# Mutations in a minibinder against a pyridoxamine 5'-phosphate oxidase family protein

The target is a pyridoxamine 5'-phosphate oxidase family protein from Bacillales.

Target sequence: MEPFDHWNIWKDVASQSFGFSFASVNPDGTPHVTPIGSLILSKDEPKGLYFQIFTSQMTRNLERNNRVCILAINSSKWFLLRSFLSRKFKTPPGVRLSGTVGEKRIATEDEIQSLKESLGLLGRFFKTGPGGLNIKYVREILFASVKPVYVGKLTKGLFE

Starting binder sequence: SFLDGLSPDERRLWIRLLQILERLFEYSDAIEQRQFLIMEIDAYGAKGETVDELKAEARRQIRSYQRQYAKVMVKFKAQLKKVA

Predicted structure:
Amino acid sequence: MEPFDHWNIWKDVASQSFGFSFASVNPDGTPHVTPIGSLILSKDEPKGLYFQIFTSQMTRNLERNNRVCILAINSSKWFLLRSFLSRKFKTPPGVRLSGTVGEKRIATEDEIQSLKESLGLLGRFFKTGPGGLNIKYVREILFASVKPVYVGKLTKGLFE
Amino acid sequence: SFLDGLSPDERRLWIRLLQILERLFEYSDAIEQRQFLIMEIDAYGAKGETVDELKAEARRQIRSYQRQYAKVMVKFKAQLKKVA
């Protein structure tokens, strides 16, 4: 499915997630999955910003292979309860976004502010210089495909 | 829906119960969101004084939400008896 079609829906589903499962490709071709909370989705284009705060296996993987997949599950217990009680999901309970990451670059001031706002009071621990968790560097993600999460009859007719 | 088969008085009691349950879920979601942040930091093996301070603040916020959850749970149990 083309991610531009209904992007507002995929972004809204993902925005209910506490964080993402971020898949990358190891040097031997096997999958690597890690939890990521430093990802912001674009308002109106099938793009994302991954703030590369830590050096990790994923960091090394992305330097060699830019293919990624992100799973976002609606983490809201209220959404899940309402959906179960009505015996249907009005929106998919999750989304898979697949694409490629770009090169590491310096974040803009607006991008940094957007991340800090998403973190609320905890945002004060994230800085662009020494003395904090460094949010200076980003990688752009261009999404090429989307696959909603389906749950049997509860998602019947949704984007199928 | 379940609510459509209730009298106006019965529906009002159930709507109130569900409103209280929504508040409980909001606190629980806030707790889990902060637990996810701590788990993310630990998965990377991040270390240092700033990391320790961030985790300590996240844990303080978790404890605060847990206290609010406990207070609202009392209201939930009382309201649940009204619909039983």
């Amino acid at each position: 499915m083309e991610p531009f079609d209904h992007w507002n829906i995929w972004k809204d589903v993902a925005s209910q997630s506490f964080g993402f499962s971020f898949a990358s490709v190891n040097p031997d071709g096997t999958p690597h999955v890690t939890p990521i909370g430093s990802l912001i989705l674009s308002k109106d284009e099938p793009k994302g910003l991954y703030f590369q705060i830590f050096t990790s296996q994923m960091t090394r993987n992305l330097e060699r292979n830019n293919r990624v997949c992100i799973l976002a599950i609606n983490s809201s217990k209220w959404f899940l309860l309402r959906s179960f009680l009505s015996r249907k999901f009005k929106t998919p309970p999750g989304v898979r976004l697949s694409g490629t990451v770009g090169e590491k670059r310096i974040a803009t001031e607006d991008e940094i502010q957007s991340l800090k706002e998403s973190l609320g009071l905890l945002g004060r621990f994230f800085k662009t210089g020494p003395g904090g968790l460094n949010i200076k560097y980003v990688r752009e993600i261009l999404f090429a495909s989307v696959k909603p999460v389906y749950v049997g009859k509860l998602t019947k007719g949704l984007f199928e | 829906s379940f609510l459509d088969g209730l009298s106006p008085d019965e529906r009002r009691l159930w709507i109130r119960l569900l409103q209280i349950l929504e508040r409980l879920f909001e606190y629980s979601d806030a707790i889990e969101q902060r637990q996810f942040l701590i788990m993310e930091i630990d998965a990377y093996g991040a270390k240092g004084e700033t990391v320790d301070e961030l985790k300590a603040e996240a844990r303080r916020q978790i404890r605060s939400y847990q206290r609010q959850y406990a207070k609202v749970m009392v209201k939930f149990k009382a309201q649940l008896k009204k619909v039983a």

All structures and outcomes here are computed predictions, with no experiment behind them.

## E32I

Glu32, on the binder's first helix, lies against target Phe18 and forms a salt bridge with target Lys77. With isoleucine there, the variant scores below the parent sequence. Ile32 keeps the Phe18 contact but loses the bridge, and a branched, nonpolar side chain may be a poor neighbour for the lysine.

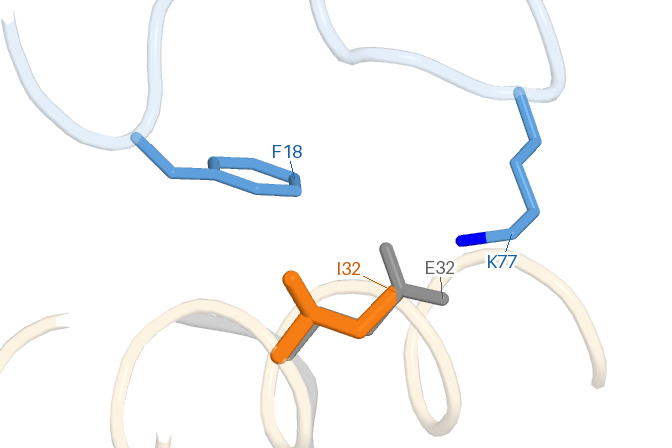
E32I, with the old side chain in gray, the new one in orange, and target Phe18 and Lys77 in blue. These views use one predicted model apiece and draw its polar contacts as dashes; only those that persist from model to model count as bonds in the text.

## D29G

Binder Asp29 touches target Phe18, Ser76 and Lys77, holding the lysine by both a salt bridge and a backbone hydrogen bond. The glycine variant is less likely to bind, by the model. Gly29 makes no lasting contact, and binder Ser28 also lets go of Lys77, suggesting that this stretch needs a side chain to anchor it.

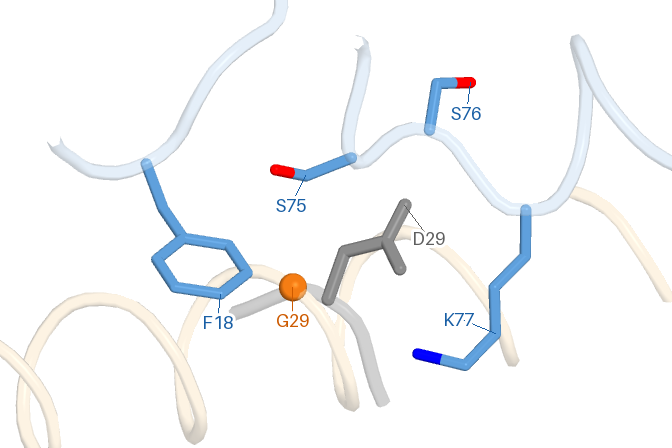
D29G beside target Phe18, Ser76 and Lys77.

## E22D and Y44S

Binder Glu22 rests on target Trp78, while binder Tyr44, at the end of the first helix, meets target Ile36, Phe54 and Ser56. Shortened to aspartate and serine, they give a variant that scores far above the parent sequence, and both mutations are carried forward.

Asp22 adds a hydrogen bond to Trp78. Ser44 touches only Phe54, but binder Glu40 and Ile41 now reach that ring too, and binder Phe36 reaches Ile36. Target Lys77 loses binder Ser28 and its backbone hydrogen bond to binder Asp29. Removing the tyrosine may let the helix settle closer, though the two mutations' effects cannot be separated.

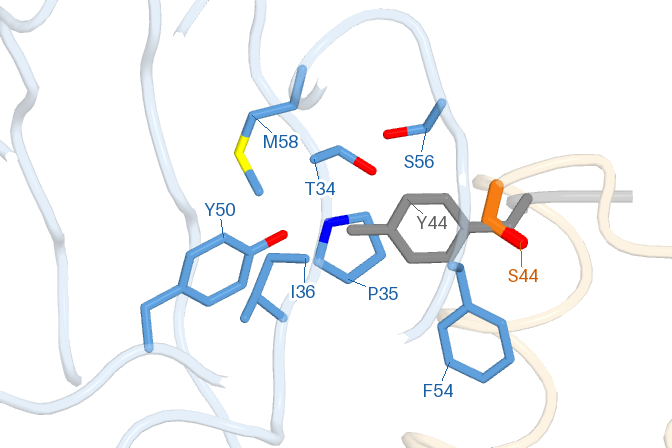
Y44S among target residues including Ile36, Phe54 and Ser56.

## E32V and L54M

Valine replaces binder Glu32, the partner of target Phe18 and Lys77, and methionine replaces binder Leu54, which sits on the second helix against target Leu122, Phe125 and Phe126. The pair scores far below the parent sequence. Val32 retains only Phe18 and Met54 only Phe125, although binder Leu37 settles against Leu122. Disturbing two separate patches at once probably accounts for the size of the drop.

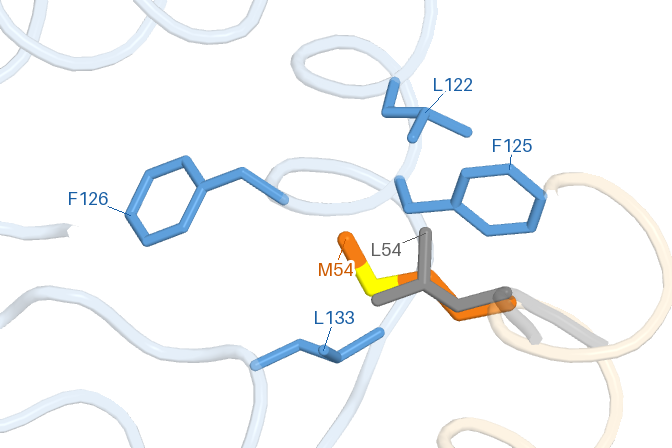
L54M with target Leu122, Phe125, Phe126 and Leu133.

## L18Y and L37Q

Binder Leu18, which leans on target Trp78, becomes tyrosine, and binder Leu37, which grazes target Leu122, becomes glutamine. By the model, binding is less likely. Tyr18 hardly reaches Trp78, whereas Gln37 and binder Ala58 engage Leu122 and binder Gln61 meets target Leu121. Looser packing at the tryptophan may outweigh those gains, but either mutation could be responsible.

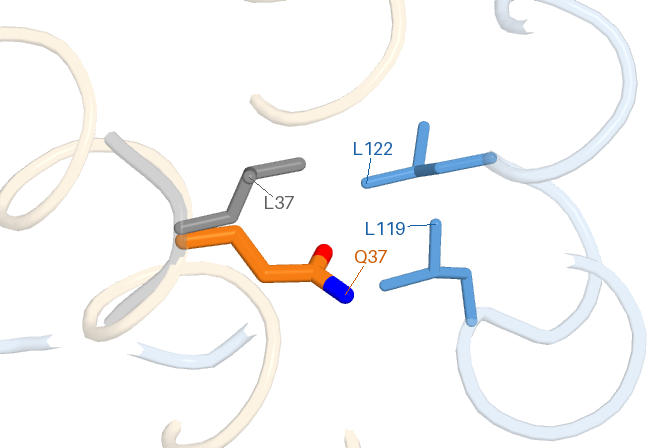
L37Q near target Leu119 and Leu122.

## Q33R and A46S

Binder Gln33 contacts target Phe18, and Ala46, in the binder's loop, contacts target Phe54. With arginine and serine in their places, the variant scores about level with the parent sequence, which is retained. Arg33 keeps Phe18 and hydrogen-bonds to the backbone of target Ser17. Ser46 only brushes target Phe54 and Thr55, and binder Phe25 loses target Leu81. These changes may cancel, or each may matter little.

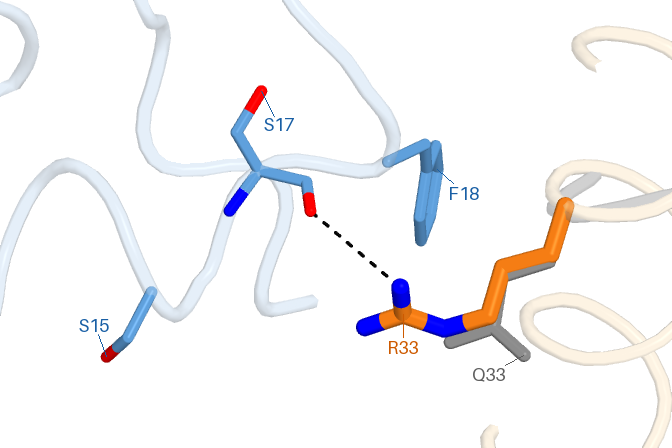
Q33R alongside target Ser15, Ser17 and Phe18.

## F36T

The ring of binder Phe36 lies among target Phe18, Gly19, Pro35 and Ile36. Threonine here makes the design far less likely to bind, by the model. Thr36 loses Phe18 and the binder shifts: its Asp22 leaves target Trp78 for a salt bridge with target Arg82, and its Phe25 trades target Lys77 for Phe79. The aromatic ring probably helps seat the whole helix.

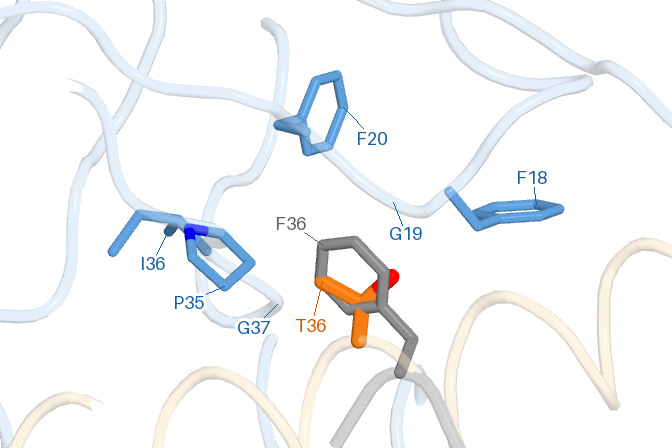
F36T amid target Phe18, Gly19, Pro35 and Ile36.

## Q33R

Binder Gln33, next to target Phe18, now becomes arginine on its own. The predicted likelihood of binding is essentially unchanged, and the mutation is not kept. Arg33 again holds Phe18 and bonds to the backbone of target Ser17. That bond seems to add little, perhaps because it merely replaces one to water.

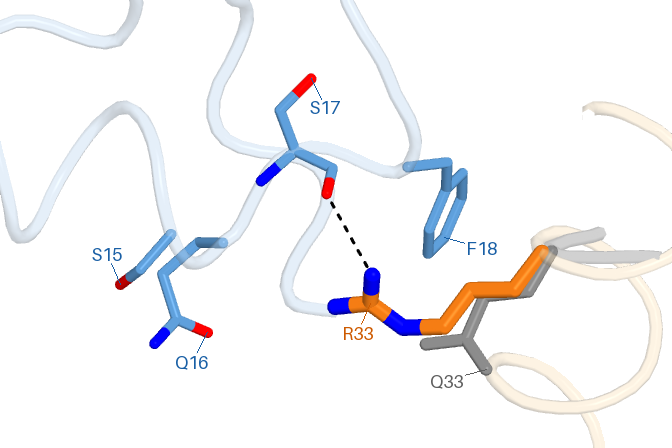
Q33R with target Ser15, Gln16, Ser17 and Phe18.

## E32M and A46L

This variant puts methionine at binder Glu32, beside target Phe18 and Lys77, and leucine at binder Ala46, beside target Phe54. It scores below the parent sequence. Each new residue keeps its aromatic neighbour, but the salt bridge goes and the larger leucine finds no further partner. Lost polarity at position 32 is a plausible cause, though Leu46 may contribute.

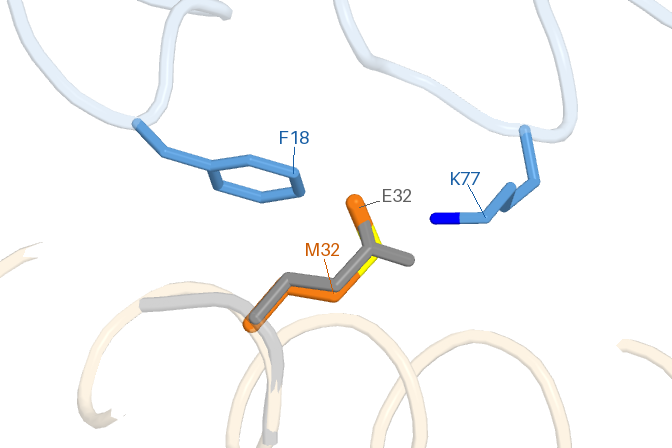
E32M next to target Phe18 and Lys77.

## Q61D

In the parent sequence, Gln61 only skims target Leu121 and Leu122. An aspartate there scores about the same and is not adopted. Asp61 stays in faint contact with Leu122, while binder Ala46 slips off target Phe54. Position 61 appears too peripheral for this mutation to matter.

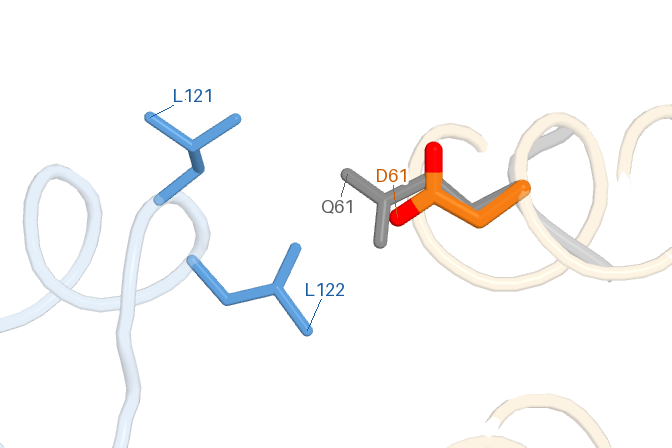
Q61D near target Leu121 and Leu122.

## E32D and E40L

Binder Glu32, at target Phe18 and Lys77, becomes aspartate. Leucine replaces binder Glu40, which lies along target Pro35, Ile36 and Phe54 and hydrogen-bonds to the backbone of target Gly37. The model rates this variant less likely to bind.

Asp32 preserves both Phe18 and the salt bridge, but Leu40 keeps only Pro35. Elsewhere, binder Asp22 loses its hydrogen bond to target Trp78 and binder Phe36 leaves Pro35, while binder Ser28 regains Lys77. The likelier culprit is leucine, whose side chain cannot bond to the target backbone.

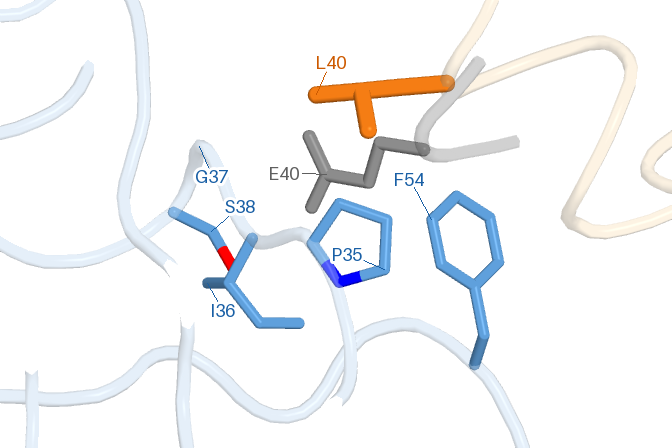
E40L against target Pro35, Ile36, Gly37 and Phe54.

## E32W and E40L

Leucine again replaces binder Glu40, the partner of target Gly37, this time with tryptophan in place of binder Glu32 at target Phe18 and Lys77. The result scores far below the parent sequence. The model cannot place this binder reliably, so there are no contacts to interpret. Since the previous variant also carries Leu40, bulky tryptophan seems harder to accommodate at position 32 than aspartate.

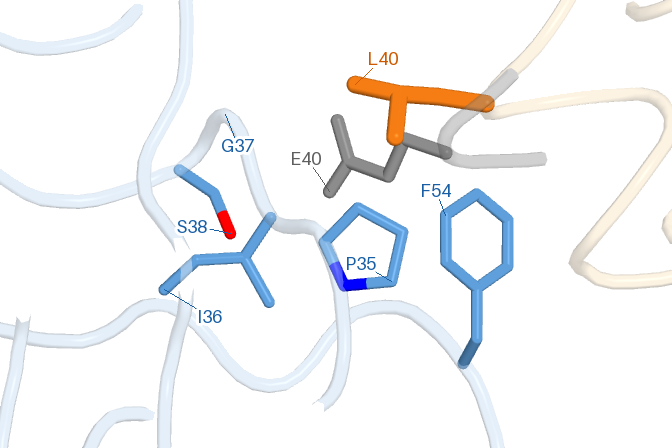
E40L with target Pro35, Ile36, Gly37, Ser38 and Phe54.

## L54F

Binder Leu54 fits against target Leu122, Phe125 and Phe126. Enlarging it to phenylalanine makes binding less likely, by the model. The ring keeps those neighbours and adds target Leu133, and binder Leu37 reaches target Leu119, yet binder Glu40 loses the target's Phe54. The extra bulk may nudge the binder out of its fit elsewhere.

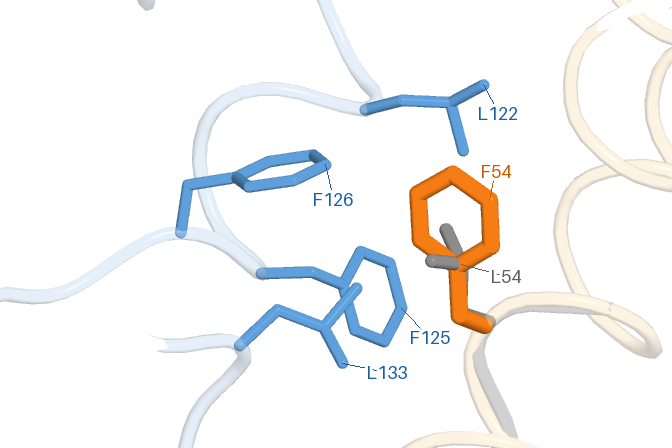
L54F among target Leu122, Phe125, Phe126 and Leu133.

## F25I

Binder Phe25 spans Lys77, Trp78 and Leu81 on a target helix. The isoleucine variant scores below the parent sequence. Ile25 still touches Lys77 and Trp78 but not Leu81, while binder Gln61 gains target Leu122. The ring's longer reach is probably what suits this patch.

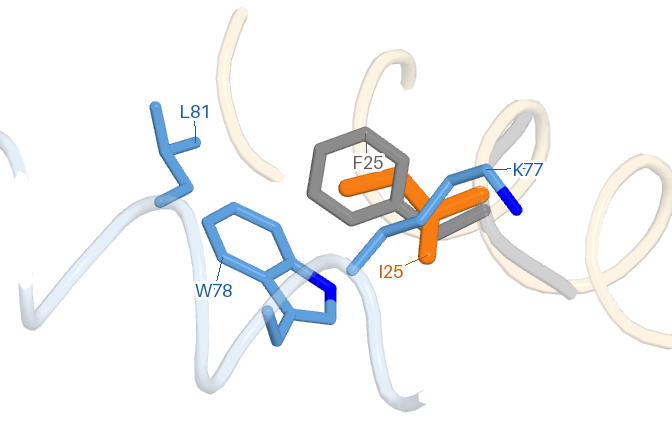
F25I facing target Lys77, Trp78 and Leu81.

## E32N

Asparagine takes the place of binder Glu32 beside target Phe18 and Lys77. The variant scores on a par with the parent sequence, which stays as it is. Asn32 touches Phe18 without a salt bridge, so the charge looks dispensable when the side chain is a suitably shaped polar one.

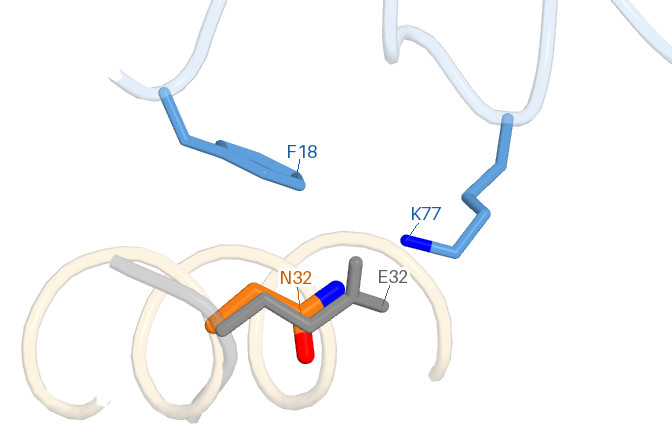
E32N beside target Phe18 and Lys77.

## D29E

In the parent sequence, Asp29 touches target Phe18 and forms a salt bridge with target Lys77. Lengthened to glutamate, it gives a variant that is more likely to bind, by the model, and this becomes the parent sequence. Glu29 keeps Phe18 and, in place of the salt bridge, lies against Lys77 and hydrogen-bonds to its backbone. The extra methylene probably brings the carboxylate within reach of the main chain.

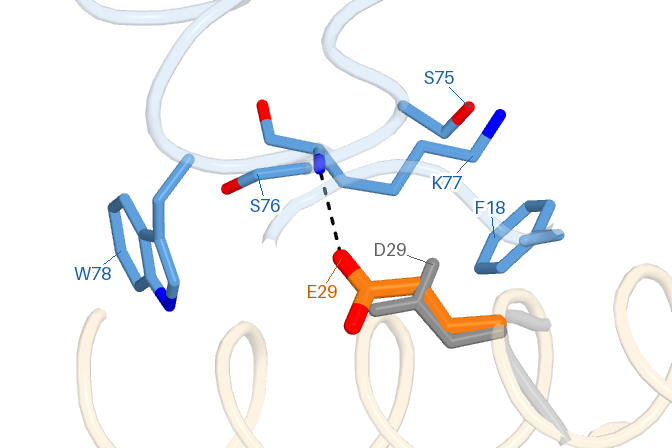
D29E with target Phe18, Ser76, Lys77 and Trp78.

## E32T

With Glu29 in place, binder Glu32 still contacts target Phe18 and pairs with target Lys77. Threonine at position 32 scores below the new parent sequence. Thr32 keeps Phe18 but not the bridge, and binder Gln33 loses Phe18. As neutral asparagine is tolerated, the cost may come from threonine's beta branch, which suits helices poorly.

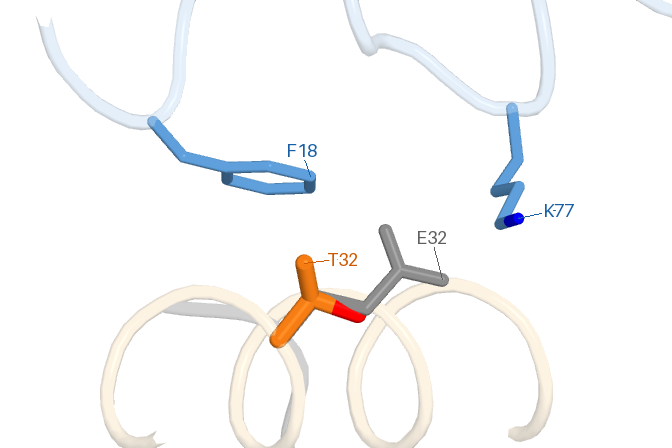
E32T near target Phe18 and Lys77.

## E40M and E53V

Methionine replaces binder Glu40, which contacts target Pro35, Ile36 and Phe54 and bonds to the Gly37 backbone, and valine replaces binder Glu53, which only grazes target Phe125. This variant scores far below the parent sequence. Met40 keeps Pro35 and Ile36 but loses Phe54 and the hydrogen bond, while Val53 settles against Phe125 and binder Leu37 against target Leu122. The losses resemble those with Leu40 and may explain the drop, though valine could share the blame.

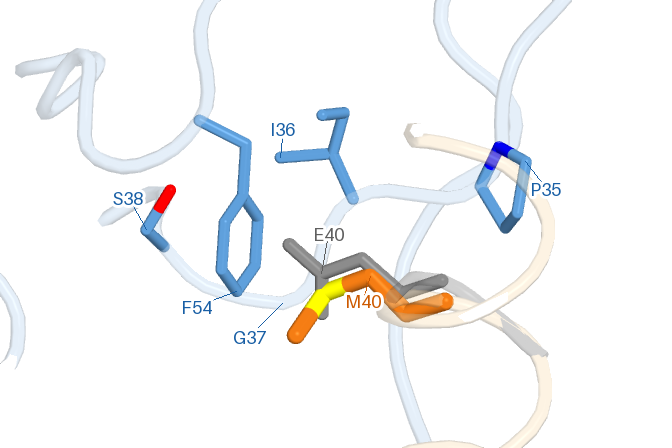
E40M beside target Pro35, Ile36, Gly37 and Phe54.

## E22D, D29E and Y44S together

The best design carries these three mutations. It scores far above the starting sequence, and its interface is predicted with confidence.

Final binder sequence: SFLDGLSPDERRLWIRLLQILDRLFEYSEAIEQRQFLIMEIDASGAKGETVDELKAEARRQIRSYQRQYAKVMVKFKAQLKKVA

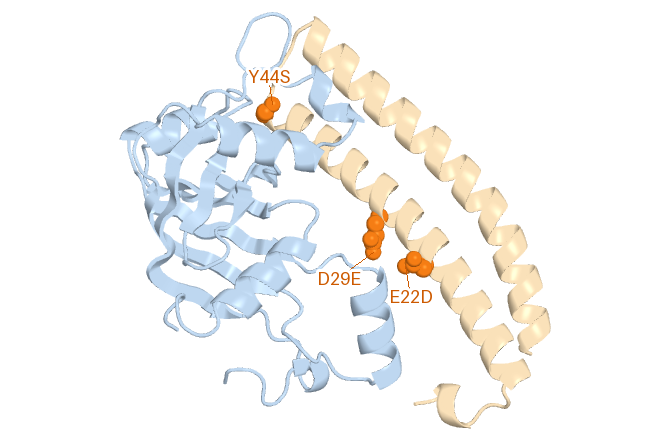
The final complex, with the target in pale blue, the binder in pale orange and the mutated side chains as orange spheres.

## What this target wants from a binder

The predictions favor an interface carried mainly by the binder's first helix, with aromatic rings at two places: Phe25 across target Lys77, Trp78 and Leu81, and Phe36 between target Phe18 and Pro35. On the second helix they favor Leu54 against target Leu122, Phe125 and Phe126, where a larger ring scores lower despite touching more.

They also favor acidic side chains that reach the target backbone, binder Glu29 to Lys77 and binder Glu40 to Gly37. The short binder residues Asp22 and Ser44, beside target Trp78 and Phe54, are favored as a pair. Binder position 32 does best with glutamate or asparagine, both polar and without a beta branch, while positions 33 and 61 tolerate the mutations tried.

By the model, the things to avoid are glycine at 29, hydrophobic or beta-branched residues at 32, and loss of the ring at 25 or 36. Hydrophobic residues at 40 also look unfavorable, although they appear only alongside other mutations.